Designing an antibody against a putative Clostridium restriction endonuclease

The target is a putative restriction endonuclease from Clostridium, possibly just one domain of it: MPTIKNEINNMNWRRFEIFSAKLFSLTGDYTYEITPKTNDKGKDVILKKRGETVYLECKHHKKKIGREVAQKLCGSMIADNISSGIIVTLNGANNNCLEYCSKLEKSKIAKISIEVVNLEDLILKCLNLNAYTVYEIAGIPNKYINIS

The starting antibody Fv, numbered sequentially along each chain: VH: QVQLQQSDAELVKPGASVKISCKASGYTFTSSYMHWAKQKPEQGLEWIGYIIPSTGEAKYNEKFKGKATLTADKSSSTAYMQLNSLTSEDSAVYFCKRDNFPHWGQGTTLTVSS VL: DIQMTQSPASLSVSVGETVTITCRASENSGIRFAWYQQKQGKSPQLLVYAVSSVKDGVPSRFSGSGSGTQYSLKINSLQSEDFGSYYCQHAHKNILTFGGGTRLEIK

This is the structural model for those sequences.
Amino acid sequence: MPTIKNEINNMNWRRFEIFSAKLFSLTGDYTYEITPKTNDKGKDVILKKRGETVYLECKHHKKKIGREVAQKLCGSMIADNISSGIIVTLNGANNNCLEYCSKLEKSKIAKISIEVVNLEDLILKCLNLNAYTVYEIAGIPNKYINIS
Amino acid sequence: QVQLQQSDAELVKPGASVKISCKASGYTFTSSYMHWAKQKPEQGLEWIGYIIPSTGEAKYNEKFKGKATLTADKSSSTAYMQLNSLTSEDSAVYFCKRDNFPHWGQGTTLTVSS
Amino acid sequence: DIQMTQSPASLSVSVGETVTITCRASENSGIRFAWYQQKQGKSPQLLVYAVSSVKDGVPSRFSGSGSGTQYSLKINSLQSEDFGSYYCQHAHKNILTFGGGTRLEIK
């Protein structure tokens, strides 16, 4: 039986974006929009609900992400007056990136929150959904899903 | 880094009320439920309830209805638990916890003493 | 509402021994089952989630298993830093239920 951890690891970058959009949408009661690839504006997914907007950047990479990913997302957020962002990763971020995100949160001028989410965090977030829904949004055929 | 910073320990008289805070940082406060739990000395953990910060809705363990009131302030990213009509049975350590994530507050010790 | 019966309540063991702690749920708990370790004076720390997934940074000597109504935490070759209290947790529709706990002490 495939595990959700293995399935997420084996996704291509496009499935990972779609999975992330659906996961955060369902668990946070957001609507979502996946941005076109031809317009590199520093975010992959836009989550919305009742006047709240959150930007997602998805990186399906084995290596930890660097500061430049957070800087690019921050630039997009500032330009669009967005205060909440999430970088969805497999293996998290290096120390330089985490320090940058910490400085943004503590800033007296800009209250920018960027959370870095790794594979373990994604699986923990999946626990807010039933097993059938998790495997459905991951694109796993029903015949392989274990009972919840 | 996600952090849940709880308010300092409290020493209060029976019959009083107390309000314990849990300030969140490092994540979007409105994207996660906040749970509260009670732990009496040398005893187990007991779930009190949760607050949905985006809507202000709360759900309570039946045992704590009327005892606990859960609220959230989105502008300060802070969850609160008010405990009313305190007795010695309310003396415990109280924790806040971010839904299914491994993020717990450090605990707030409440001592109810005459 | 699911009730959790955790056993044993306490256990006295030596370093190097293998320990198994169990939780029995009143009904099928599914995948939303976790184990926590708590050192005296500290907040609980997640060890195992989703029944059998070991949290990043937790030593490989810890493992979780179970299905239906019975779940176990196993500690192989116990180390001195493993002494403390252990709790199972089930989550259902965002209602959390904790087991009564197991105090693990040095023999």

Every structure and effect here comes from comparing computer predictions, and none is measured.

1. Problem: What do heavy-chain S31I and light-chain G30E do together? Ser31 in CDR-H1 only grazes target Tyr30 and Lys125, and Gly30 in CDR-L1 brushes target Ser148. Solution: The candidate is predicted to bind more tightly and becomes the parent sequence. Ile31 packs against target Phe24, Tyr30 and Ile86, and its backbone hydrogen-bonds to Lys125. Glu30 makes no lasting contact. Filling a hydrophobic patch is the likely gain, though neither edit is tested alone.

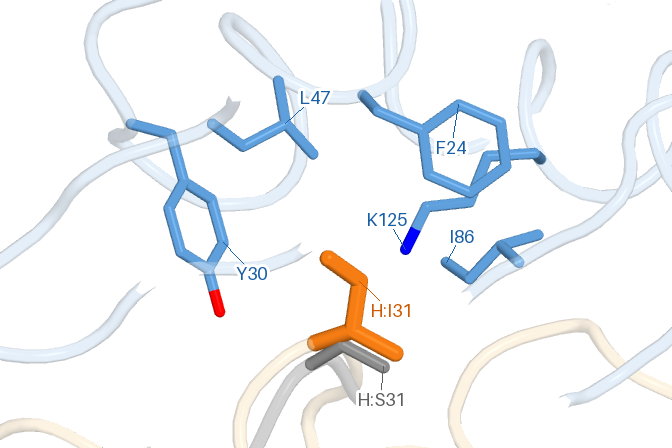
Heavy-chain S31I, old side chain gray and new orange, with target Phe24, Tyr30, Ile86 and Lys125 in blue. Throughout, dashed lines are the polar contacts of just the one model drawn; some don't hold up in repeat predictions, and the text doesn't count them.

2. Problem: How does light-chain R32Q fare? Arg32 in CDR-L1 hydrogen-bonds to the target's Leu129 backbone and rests against Asn130. Solution: Predicted binding is unchanged, and the parent sequence stays. Gln32 bonds to the backbone of target Leu127 and Leu129, suggesting that a neutral donor can replace the charged one.

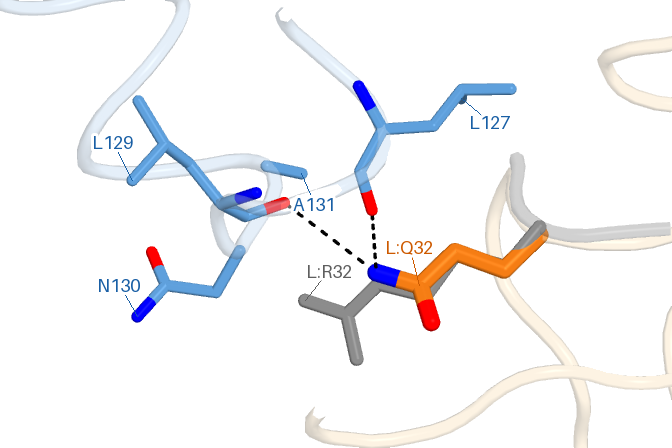
Light-chain R32Q beside target Leu127, Leu129 and Asn130.

3. Problem: What comes of heavy-chain I52Y? Ile52 in CDR-H2 has no steady contact with the target. Solution: Predicted binding is improved, and the edit joins the parent sequence. Tyr52 hydrogen-bonds to target Lys49 and the Gly28 backbone. Its longer reach and hydroxyl probably outweigh losses nearby, including the salt bridge from heavy-chain Asp99 to target Lys125.

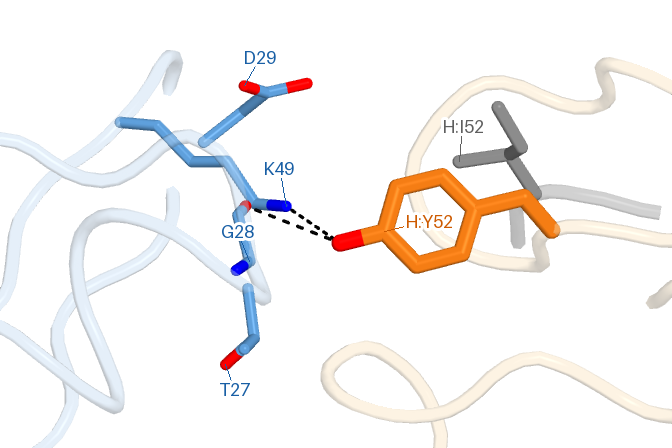
Heavy-chain I52Y beside target Gly28 and Lys49.

4. Problem: What about heavy-chain P102R with light-chain R32F? Pro102 in CDR-H3 grazes target Leu124, while Arg32 now packs against target Leu127 and bonds to its backbone. Solution: The pair leaves predicted binding unchanged and is set aside. Arg102 forms salt bridges with target Glu115 and Asp121 but nears the like-charged Lys125. Phe32 lies against target Leu127, Leu129, Asn130 and Ala131. Lost contacts at heavy-chain Asn100 and Phe101 may offset these additions.

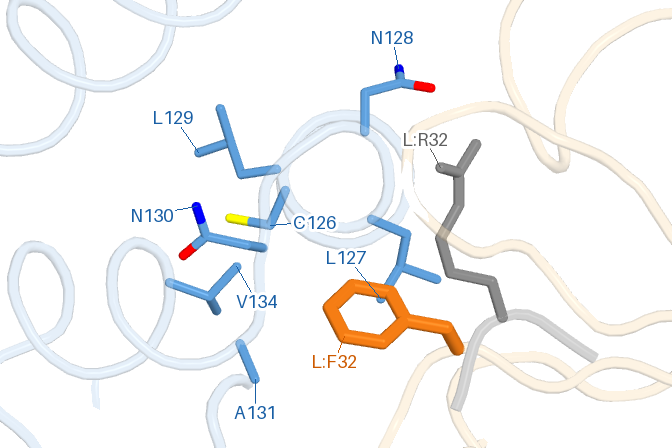
Light-chain R32F beside target Leu127, Leu129, Asn130 and Ala131.

5. Problem: How do heavy-chain T55S and N100V combine? Thr55 in CDR-H2 makes no steady contact, while Asn100 in CDR-H3 hydrogen-bonds to target Asn128 and the Leu124 backbone. Solution: This candidate is predicted to bind more weakly and is dropped. Ser55 also stays clear. Val100 packs against target Leu124, Lys125, Leu127 and Asn128, but its side chain cannot hydrogen-bond, which is the likely cost.

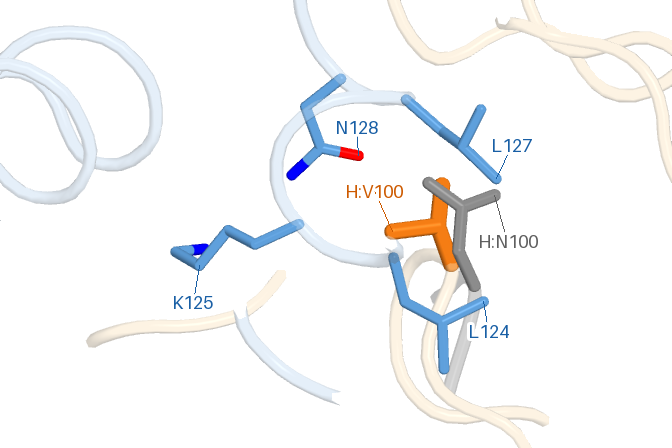
Heavy-chain N100V among target Leu124, Lys125, Leu127 and Asn128.

6. Problem: What does heavy-chain P102R do alone? Pro102 only brushes target Leu124. Solution: No real change in binding is predicted, so proline stays. Arg102 pairs with target Glu115 and packs on Leu124, yet sits near Lys125. Heavy-chain Phe101 loses its packing and Asn100 its bond to Leu124, so gains and losses apparently cancel.

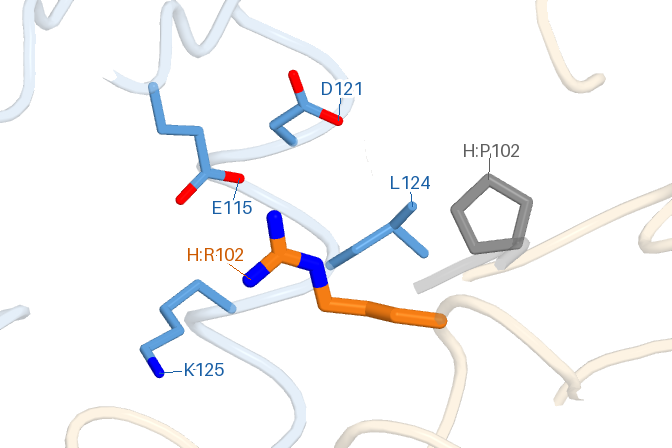
Heavy-chain P102R among target Glu115, Asp121, Leu124 and Lys125.

7. Problem: What happens when heavy-chain N100V accompanies light-chain H92Y? Asn100 bonds to target Leu124 and Asn128, while His92 in CDR-L3 has no lasting contact. Solution: Predicted binding is sharply reduced, and neither edit is kept. Tyr92 reaches target Leu129 and Asn130, but Val100 touches only Leu124, and heavy-chain Ile31 leaves target Phe24. The missing Asn100 bonds probably matter again, though Tyr92 may add to the loss.

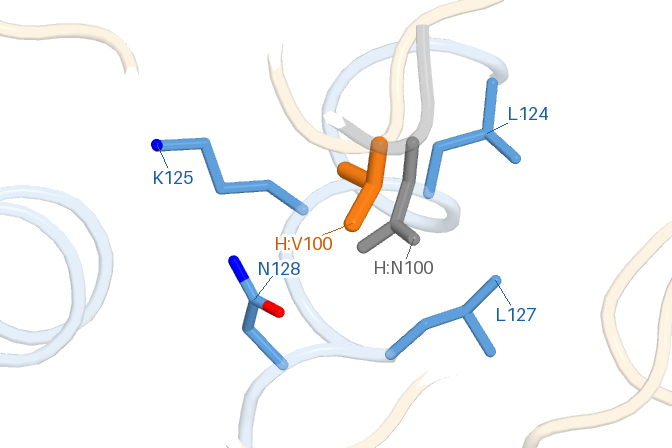
Heavy-chain N100V beside target Leu124 and Asn128.

8. Problem: How does heavy-chain Y33T pair with light-chain R32F? Tyr33 in CDR-H1 has no steady target contact, and Arg32 holds target Leu127. Solution: The combination is computed to be unfavorable and is discarded. Thr33 stays out of contact, and Phe32 packs against target Leu127 and Ala131. Heavy-chain Tyr52 loses its hydrogen bonds, hinting at an indirect effect on the neighboring loop.

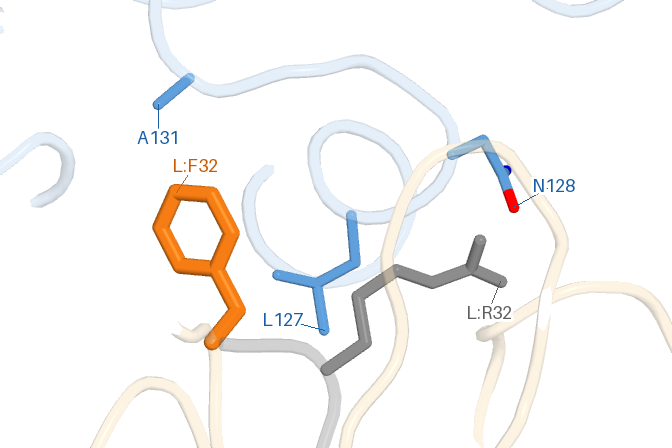
Light-chain R32F beside target Leu127 and Ala131.

9. Problem: What does heavy-chain T55S do by itself? Thr55 makes no lasting contact with the target. Solution: Predicted binding holds level, and the parent sequence stands. Ser55 likewise stays clear, which points to N100V as the cause of candidate 5's decline.

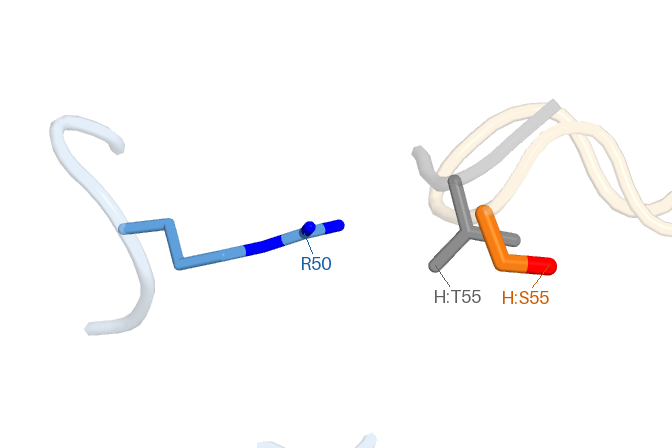
Heavy-chain T55S near target Arg50.

10. Problem: What if heavy-chain T55S comes with light-chain S53D? Thr55 sits off the interface, and Ser53 in CDR-L2 skims target Ser148. Solution: The candidate is computed to be neutral and is not adopted. Ser55 remains out of contact, and Asp53 merely grazes target Lys5 and Ile123, probably too loosely for its charge to count.

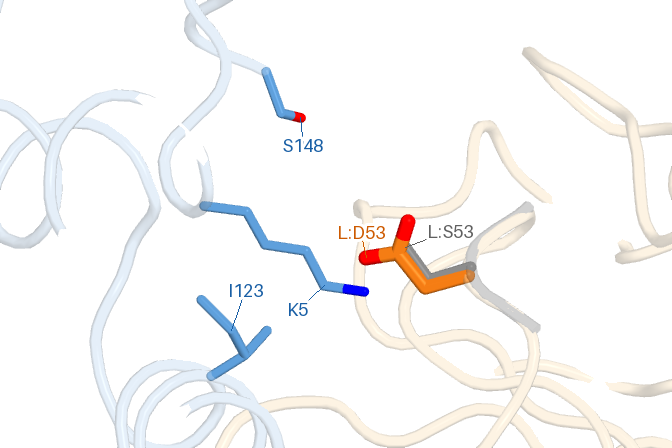
Light-chain S53D near target Lys5, Ile123 and Ser148.

11. Problem: What follows from heavy-chain T30Y with light-chain Y49S? Thr30 in CDR-H1 hydrogen-bonds to target Glu52, and framework Tyr49 lies across target Glu120, Ile123 and Leu124. Solution: The antibody is predicted to bind far more weakly, and both edits are dropped. Tyr30 packs on target Glu52 and bonds to Ser84, while Ser49 keeps only Leu124. The antibody shifts, and heavy-chain Lys74 loses its salt bridge to target Glu52. Either added bulk or the missing ring could be responsible.

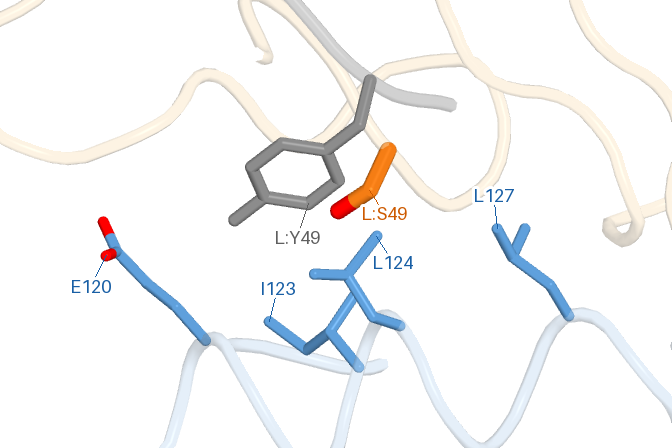
Light-chain Y49S facing target Glu120, Ile123 and Leu124.

12. Problem: How does heavy-chain T28V compare? Thr28 in CDR-H1 rests against target Ser84. Solution: Predicted binding is essentially unchanged, so threonine remains. The similarly shaped Val28 keeps that contact and adds target Ile86, suggesting the hydroxyl is dispensable.

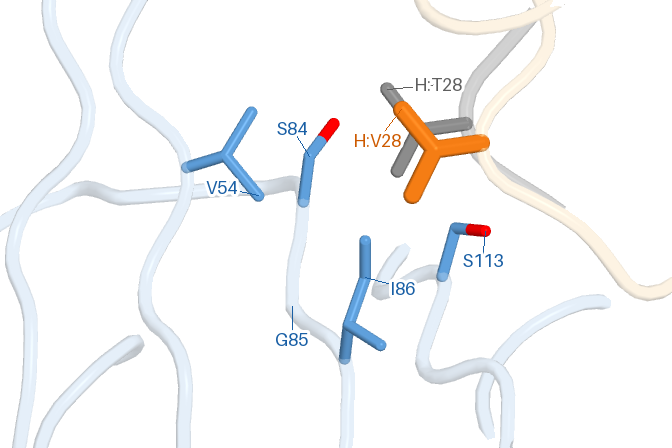
Heavy-chain T28V beside target Ser84 and Ile86.

13. Problem: What does heavy-chain Y33T do alone? Tyr33 has no steady hold on the target. Solution: Predicted binding is reduced, and tyrosine stays. Thr33 makes no contact either, and heavy-chain Asn100 loses its bond to target Leu124. Direct contacts do not explain the result, but the ring may brace neighboring loops. This edit could account for candidate 8's decline.

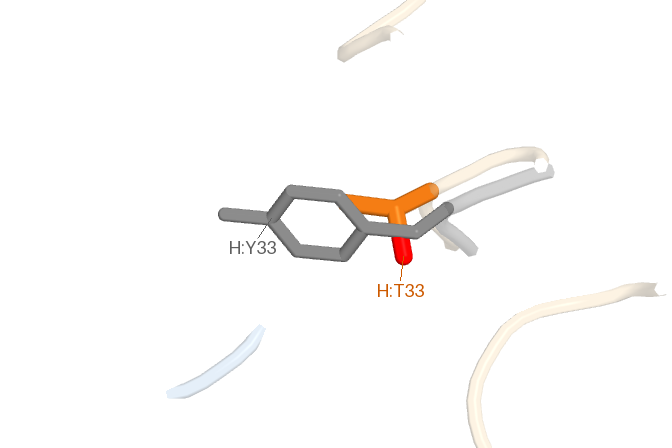
Heavy-chain Y33T, with no target residue close enough to draw.

14. Problem: What is the effect of heavy-chain Y27R? Tyr27 in CDR-H1 packs against target Glu115. Solution: The edit is computed to be strongly unfavorable and is discarded. Arg27 touches target Ser113 instead of pairing with Glu115. The antibody shifts, with heavy-chain Thr28 leaving target Ser84 and Thr30 leaving Glu52. The aromatic ring probably holds this loop in shape.

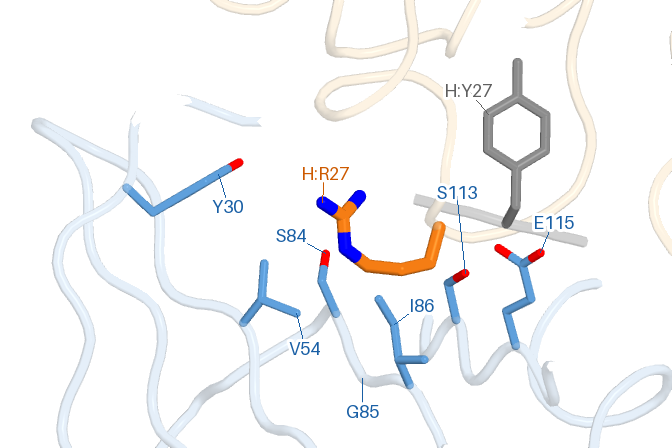
Heavy-chain Y27R near target Ser113 and Glu115.

The best design is candidate 3, carrying heavy-chain S31I and I52Y with light-chain G30E. It has a confidently modelled interface and is predicted to bind more tightly than the starting antibody: VH: QVQLQQSDAELVKPGASVKISCKASGYTFTISYMHWAKQKPEQGLEWIGYIYPSTGEAKYNEKFKGKATLTADKSSSTAYMQLNSLTSEDSAVYFCKRDNFPHWGQGTTLTVSS VL: DIQMTQSPASLSVSVGETVTITCRASENSEIRFAWYQQKQGKSPQLLVYAVSSVKDGVPSRFSGSGSGTQYSLKINSLQSEDFGSYYCQHAHKNILTFGGGTRLEIK

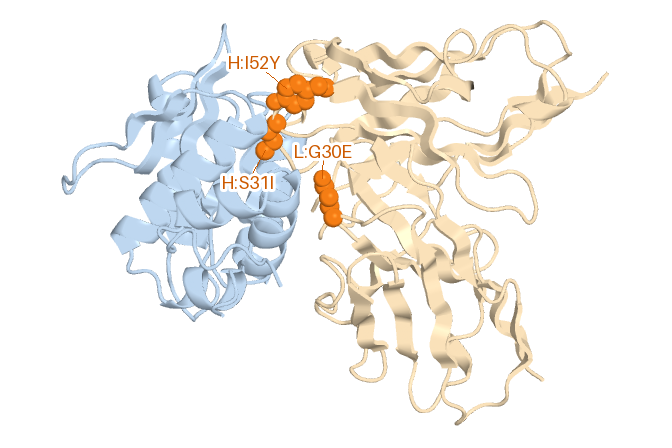
The final complex, target pale blue and antibody pale orange, with changed side chains as orange spheres.

On the heavy chain, the predictions favor tyrosine at 52 to hydrogen-bond with target Gly28 and Lys49, and asparagine at 100 for Leu124 and Asn128. They also appear to favor a hydrophobic side chain at 31 against target Phe24 and Tyr30, and they prefer the existing tyrosines at 27 and 33.

The modelled interface also uses salt bridges from heavy-chain Lys74 to target Glu52, heavy-chain Arg98 to Glu115, and light-chain Lys55 to Glu120, although none is tested directly. Heavy-chain Thr30 and light-chain Tyr49 are safest kept, since changing them together sharply reduces predicted binding.

Conservative swaps at heavy-chain 28 and 55 and glutamine at light-chain 32 are tolerated, while arginine at heavy-chain 102 brings no predicted gain. The predictions argue against trading the hydrogen bonds of heavy-chain Asn100 for hydrophobic packing, and against removing the heavy-chain rings at 27 and 33, even where direct contact looks sparse or absent.